# A nanobody against a RutC family protein

The starting design is a nanobody that uses all three CDRs and part of its framework to sit on a loop-rich surface of a RutC family protein from Smittium culicis. Every structure and binding outcome here comes from computation, with no experiment behind it.

Target: MSSIQEVQVPNFPVGQAPYSRAIKAGETVYVSGQLAFDLNTNEFVNGDIVEQTNLCILNVKRVVEAAGSSLDKVVKVTVFLADINDWPAMNVEYAKHFLKPAPARSAFQVAALPFGAKIEMECIAVTN

Starting nanobody: QVQLQESGGGLVEAGGSLRLSCLGSGLISSLNVEGWFRQAPGKEREFVASISRSGRYINYADSVKGRFTISRDNAKNTVYLQMSSLKPEDTAVYYCAGLLGTHSPVWGQGTQVTVSS

Predicted structure:
């Protein structure tokens, strides 16, 4: 049936933007781009690429778990970088979180990210 | 709901200083990050500086490092941009912005800064 549900993530205030943090449609979860927000305070962390990659992925984890999924059920990741030269350091940190079989992935440089972020990450996960 | 209003723009000579203010009409402590952006005529809007809710995490664009200082005063519900050593290329409309939650942007209306050579 047409089961489309907004994912409710604990401790996030209701936003006014014209998009959801994540949508669950049947057994599939679509997660909007995540930034390096501290998981306890929700402050934006201006760290190096390694710290921002870690926090981006932990925020993805928080969202997919709220949807009844897990990091090992993520099937597609898109990585947006402010600077392509951060790719090797991003990969080292990324690999600590996404174990085999790793999700399909695209990674590329964009013109700008919000508030001077070094990385943004979105994903698709399954719930079964 | 937070609304943002910039003030403090104006005309200043090269090498001069200006202080921009961004006053919130709701609690800016509900914004997880605030920042300044600018848009020069004929160019795209670009990032200038950001500051986290507590003030602990601050970032600057390379073009303004060492010349601009961002700060916040949550008791006065205001974020500031202290600009010094201004150059003609700093001429732009300056916008204050913030994120409600982690993905709901709030923008001010902008204030003009003009740096004469």
């Amino acid at each position: 049936m047409s089961s489309i549900q907004e994912v409710q993530v604990p401790n996030f205030p209701v936003g006014q933007a014209p998009y959801s943090r994540a949508i669950k449609a049947g057994e599939t979860v679509y997660v909007s781009g995540q930034l390096a927000f501290d998981l306890n305070t929700n402050e934006f962390v201006n760290g190096d690429i390694v710290e921002q990659t870690n926090l981006c992925i932990l925020n993805v984890k928080r969202v997919v778990e709220a949807a009844g999924s897990s990091l090992d059920k993520v099937v597609k990741v898109t990585v947006f970088l402010a600077d392509i030269n951060d790719w090797p350091a991003m990969n080292v940190e990324y690999a600590k979180h996404f174990l085999k079989p790793a999700p399909a992935r695209s990674a590329f440089q964009v013109a700008a990210l919000p508030f001077g972020a070094k990385i943004e990450m979105e994903c698709i996960a399954v719930t079964n | 709901q937070v609304q943002l209003q910039e003030s403090g723009g104006g005309l200043v000579e090269a090498g001069g200083s200006l202080r921009l203010s961004c006053l919130g009409s709701g609690l800016i402590s509900s914004l997880n990050v605030e920042g300044w952006f600018r848009q020069a005529p004929g160019k795209e809007r670009e990032f200038v500086a950001s500051i986290s809710r507590s003030g602990r995490y601050i970032n600057y664009a390379d073009s303004v490092k060492g010349r601009f200082t961002i700060s916040r005063d949550n008791a006065k519900n205001t974020v500031y941009l202290q600009m010094s050593s201004l150059k003609p290329e700093d001429t732009a409309v300056y916008y204050c912005a913030g994120l409600l939650g982690t993905h709901s942007p709030v923008w001010g209306q902008g204030t003009q800064v003009t740096v004469s050579s």

Numbering is sequential along each chain. CDR1 and CDR2 follow the target's T41–N46 loop, while CDR3 reaches its F12–R21 stretch. The nanobody's V33, F37, F47, A97 and L99 surround target F115.

Each round modifies the best design so far, the parent. Replacements are always in the nanobody, and the residues they contact are the target's.

## Round 1: N32S and T102P

In CDR1, N32 lies against target F37 and hydrogen-bonds to the N42 backbone. In CDR3, T102 touches F12 and F37 and bonds to R21.

The pair gives a predicted gain and becomes the parent. S32 makes a backbone-to-backbone hydrogen bond with F44, and P102 nestles among F12, Q34, L35 and F37. Serine may let the backbones approach, and proline plausibly suits the largely nonpolar patch, though their contributions can't be separated.

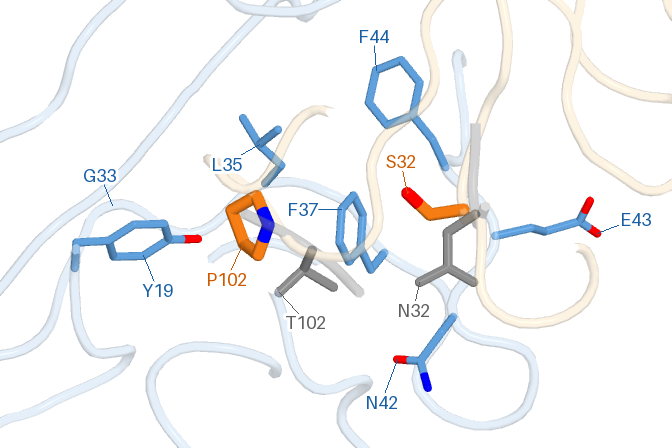
N32S and T102P near target L35, F37 and F44, with old side chains gray, new ones orange and target residues blue. Only one of the repeated predictions is pictured each time, with dashes for its possible hydrogen bonds; some don't hold up in repeat predictions, and the text doesn't count them.

## Round 2: Y57N and N59L

Both sit in CDR2, where Y57 rests on V45 and N46, and N59 also meets N46.

The result is a large predicted loss, with no reliable placement of the nanobody. Removing an aromatic surface and a polar partner for N46 could both hurt.

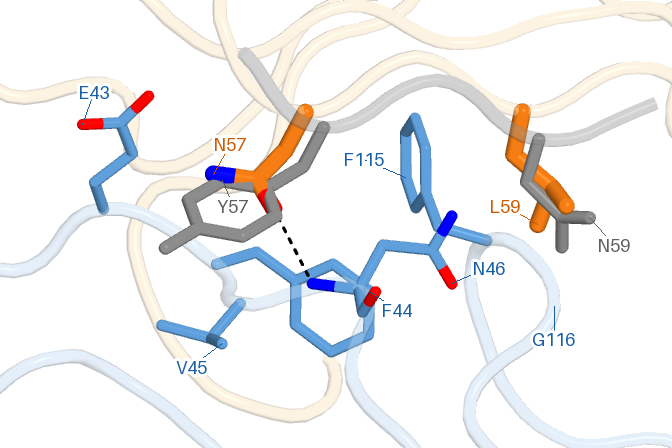
Y57N and N59L beside target V45 and N46.

## Round 3: S50I and L100H

S50 in CDR2 grazes F115, and L100 in CDR3 leans on G15.

Predicted affinity is far lower, and the binding geometry becomes uncertain. Those light contacts explain little about why.

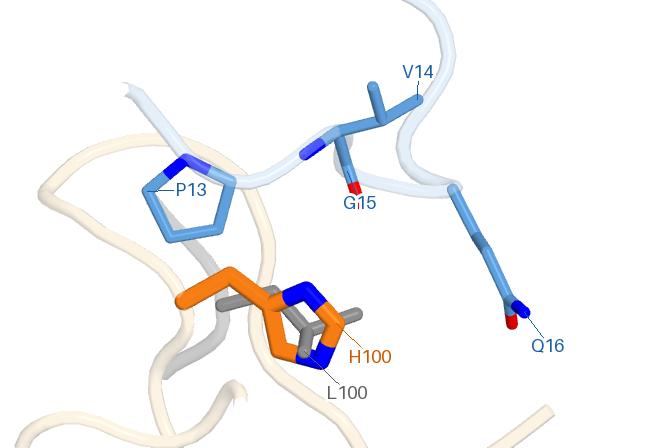
L100H near target P13–Q16, with the variant laid onto the parent's pose.

## Round 4: S32D and V33A

S32 holds the F44 backbone, while its neighbor V33 sits against F44 and F115.

The modelled interaction gets much weaker, and no dependable pose emerges. Aspartate may be repelled by E43, and alanine offers the rings less surface.

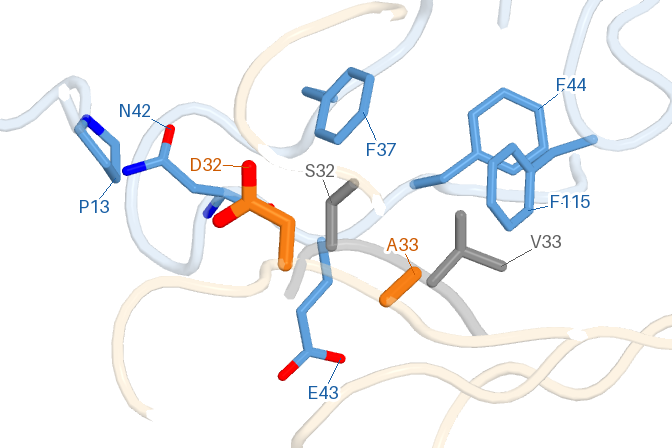
S32D and V33A near target E43, F44 and F115.

## Round 5: S50A and L99I

S50 only brushes F115, whereas L99 in CDR3 presses against it.

Small as these replacements are, the variant is a much poorer predicted binder and can't be docked with confidence. The missing hydroxyl or isoleucine's different branching might be responsible.

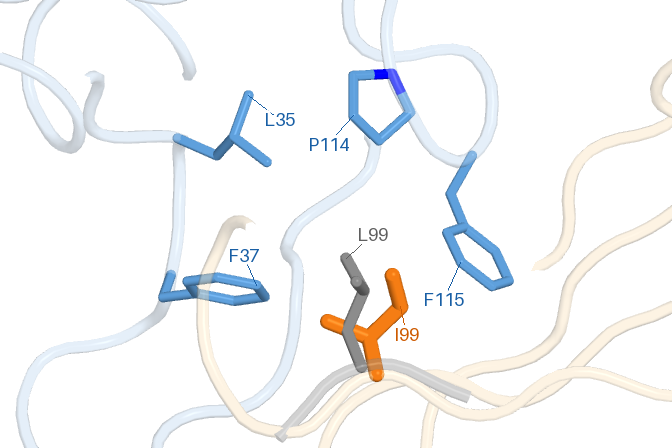
L99I beside target P114 and F115.

## Round 6: S29D and N59T

S29 in CDR1 has no consistent partner, and N59 touches N46.

Predicted affinity is higher, so both replacements carry forward. D29 bonds to N42 through its backbone, T59 bonds to N46, and the nanobody's S50 regains a starting bond to the F115 backbone. A short polar residue seems to suit N46, although D29 may share the credit.

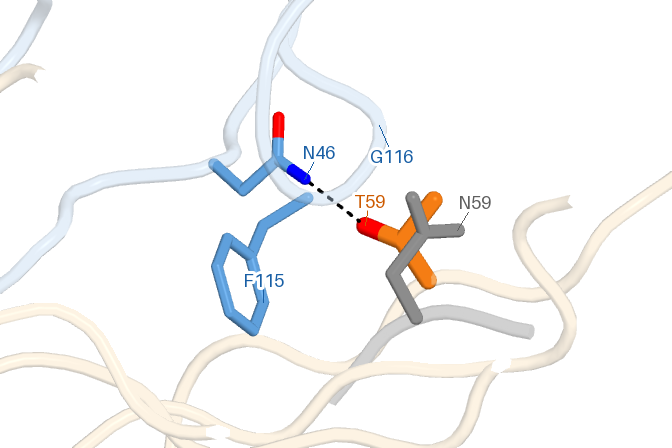
N59T with target N46, F115 and G116.

## Round 7: A97V and S104E

At opposite ends of CDR3, A97 contacts F115 and S104 contacts G15.

This is a predicted loss. V97 still meets F115 and E104 adds bonds to the Q16 and A17 backbone, but the nanobody's D29 and S32 let go of N42. Perhaps the extra bulk shifts the fit at CDR1's expense.

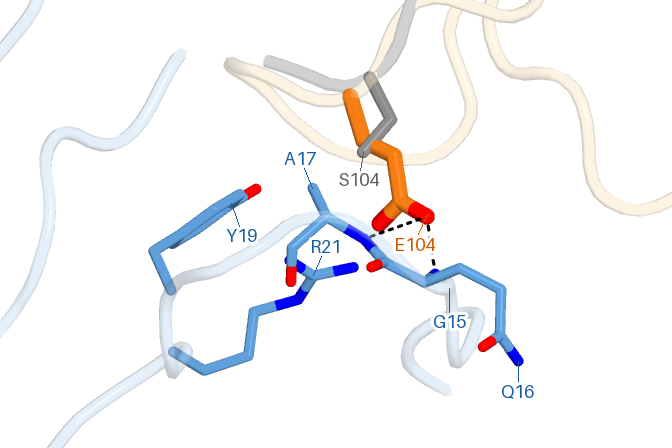
S104E alongside target G15, Q16 and A17.

## Round 8: S54R and P102L

S54 in CDR2 hydrogen-bonds to E43, and P102 lies on F12, L35 and F37.

A large predicted loss follows. R54 keeps the backbone bond to E43 but not the side-chain one, despite its opposite charge. L102 trades L35 for R21, and CDR1 loosens at N42. Serine's short reach or proline's rigidity may be what is missed.

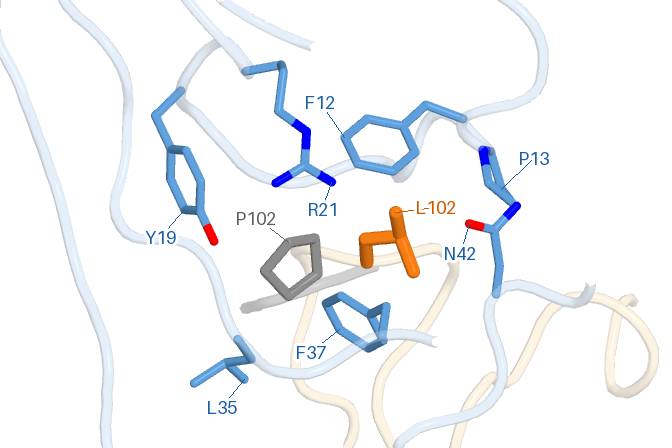
P102L among target F12, R21, L35 and F37.

## Round 9: V33I and H103Y

V33 contacts F44 and F115. H103 in CDR3 touches Y19 and G33 and bonds to E120.

The modelled interaction gets weaker. I33 keeps both aromatic partners, and Y103 swaps the E120 bond for one to the G33 backbone. Contacts with N42 and E43 are lost, so either larger side chain may be nudging the nanobody off that loop.

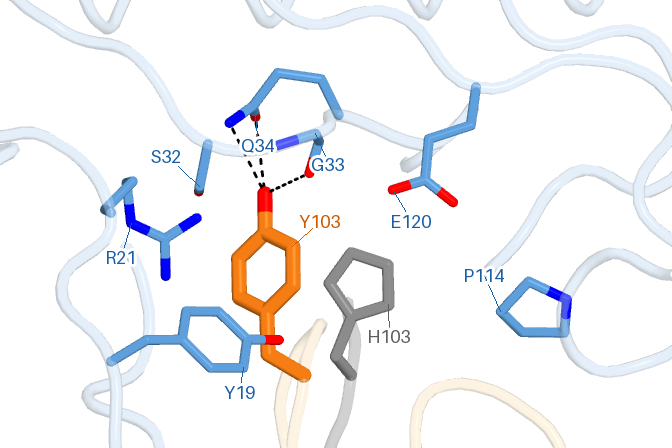
H103Y near target Y19, R21, G33 and E120.

## Round 10: L31I and V33W

L31 in CDR1 makes only glancing contact with N42, while V33 adjoins F44 and F115.

The variant is a far poorer predicted binder, with no trustworthy pose. Tryptophan is probably too large here, though L31I isn't tested separately.

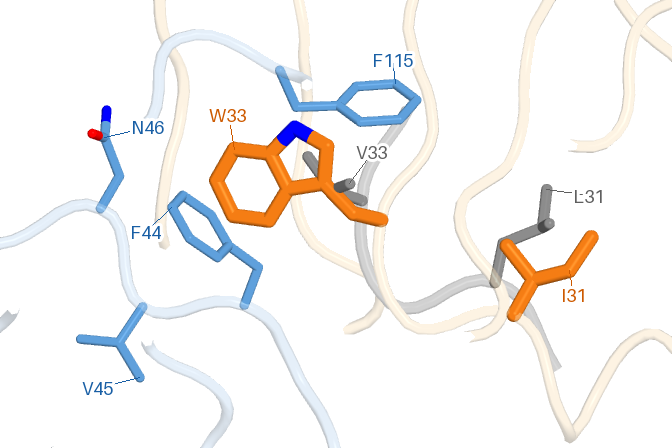
V33W and L31I near target F44 and F115.

## Round 11: E34I and H103Y

E34 in CDR1 hardly reaches F115, and H103 again starts out bonded to E120.

The combination is a better predicted binder and becomes the parent. I34 remains peripheral, while Y103 lies against F12, R21 and L35 and bonds to Q34 and the G33 backbone. The nanobody's Y57 also reaches E51, and its L99 reaches F44.

Tyrosine appears in round 9 too, so its companion matters. V33I may have masked a benefit, or removing E34's charge near the nonpolar center may help.

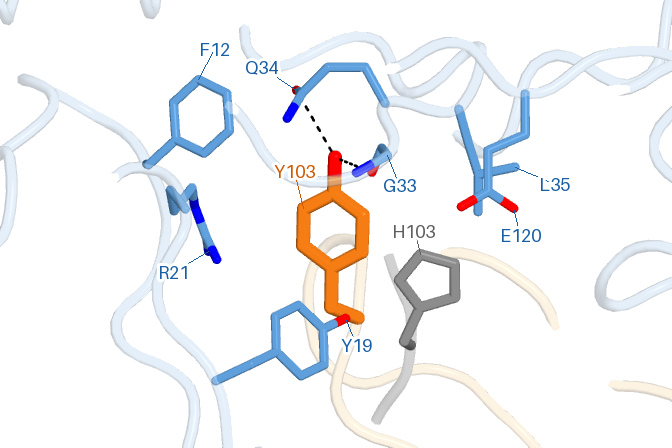
H103Y among target F12, R21, G33, Q34 and L35.

## Round 12: S30D and S52V

S30 in CDR1 bonds to N42 through its backbone, and S52 in CDR2 bonds to E43.

Predicted affinity is much lower. D30 has no lasting contact, V52 touches E43 and F44 without the hydrogen bond, and the nanobody's S32 loses its bond to F44. A likely contributor is that valine has no hydroxyl to offer the carboxylate.

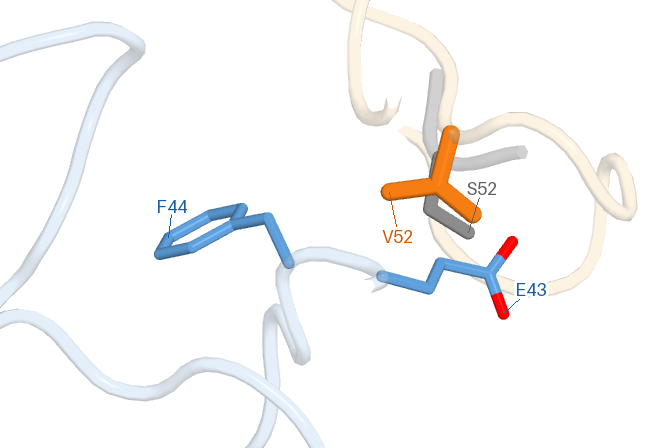
S52V next to target E43 and F44.

## Round 13: S52K and Y57E

S52 bonds to E43, while Y57 stretches across E43 and V45–G47 and bonds to E51.

The predicted loss is large, leaving the pose unresolved. Glutamate would face acidic neighbors, and lysine may be too long for serine's niche.

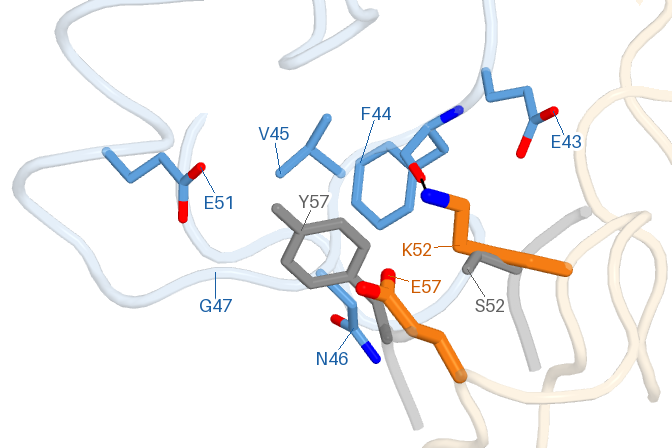
Y57E and S52K near target E43, V45 and E51.

## Round 14: S32F and P102Y

S32 bonds to the F44 backbone, and P102 touches F12, P13 and F37.

The modelled interaction gets weaker. F32 reaches P13 and L39 but drops the F44 bond, while Y102 leaves F12 and P13 for R21 and Q34. The rings appear to gain surface at the cost of a close fit.

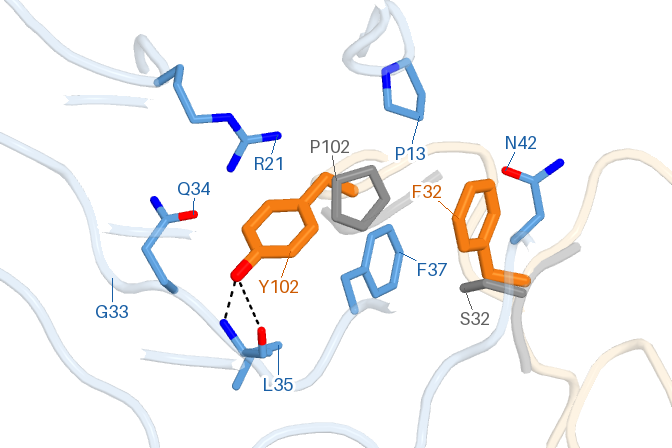
P102Y and S32F around target P13, R21, F37 and N42.

## Round 15: L99F and G101P

L99 contacts F44 and F115. Nearby in CDR3, G101 skims P13, F37 and N42.

Predicted affinity is lower, and the parent stays. F99 keeps F115 but exchanges F44 for L35 and P114, while P101 settles on F37. A bulkier, stiffer CDR3 may disturb the other loops, since the nanobody's Y57 loses its packing against E51.

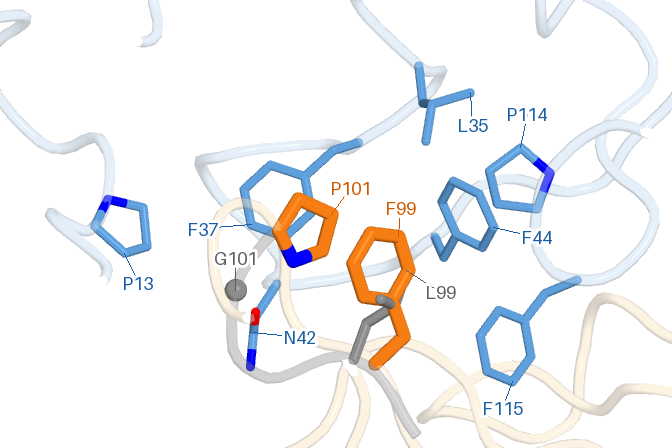
L99F and G101P near target F37, F44 and F115.

## The final design and what the target wants

The best design comes from round 11 and carries S29D, N32S, E34I, N59T, T102P and H103Y. It is a far better predicted binder than the start, with a confidently modelled interface.

Final nanobody: QVQLQESGGGLVEAGGSLRLSCLGSGLIDSLSVIGWFRQAPGKEREFVASISRSGRYITYADSVKGRFTISRDNAKNTVYLQMSSLKPEDTAVYYCAGLLGPYSPVWGQGTQVTVSS

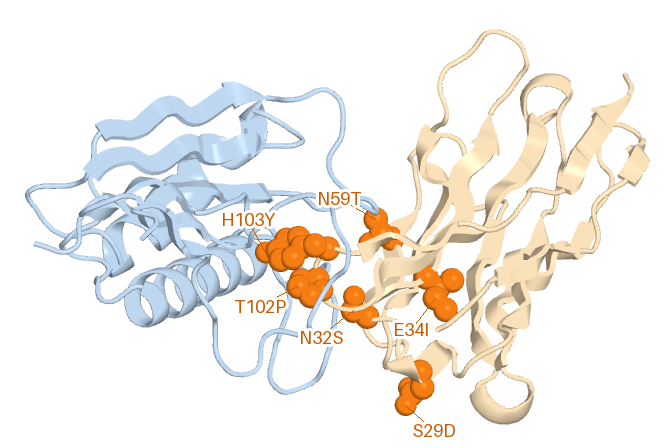
The final complex, with the target pale blue, the nanobody pale orange and side chains that differ from the start as orange spheres.

Replacements come in pairs, so preferences at single positions are inferences. Around target F115, the predictions favor a snug nonpolar cradle made of the nanobody's V33, F37, F47, A97 and L99, with S50 bonding to the backbone.

Along the target's T41–N46 loop, they favor small polar side chains: S32 beside the F44 backbone, S52 and S54 for E43, and T59 for N46. The nanobody's Y57 covers the loop and reaches target E51. In CDR3, they favor proline at 102 against target F12 and F37, and tyrosine at 103 when accompanied by I34.

The predictions argue against resizing the cradle, removing the hydroxyls facing target E43, or placing acidic side chains at nanobody positions 32 and 57. Be wary of new contacts that loosen the hold on that central loop.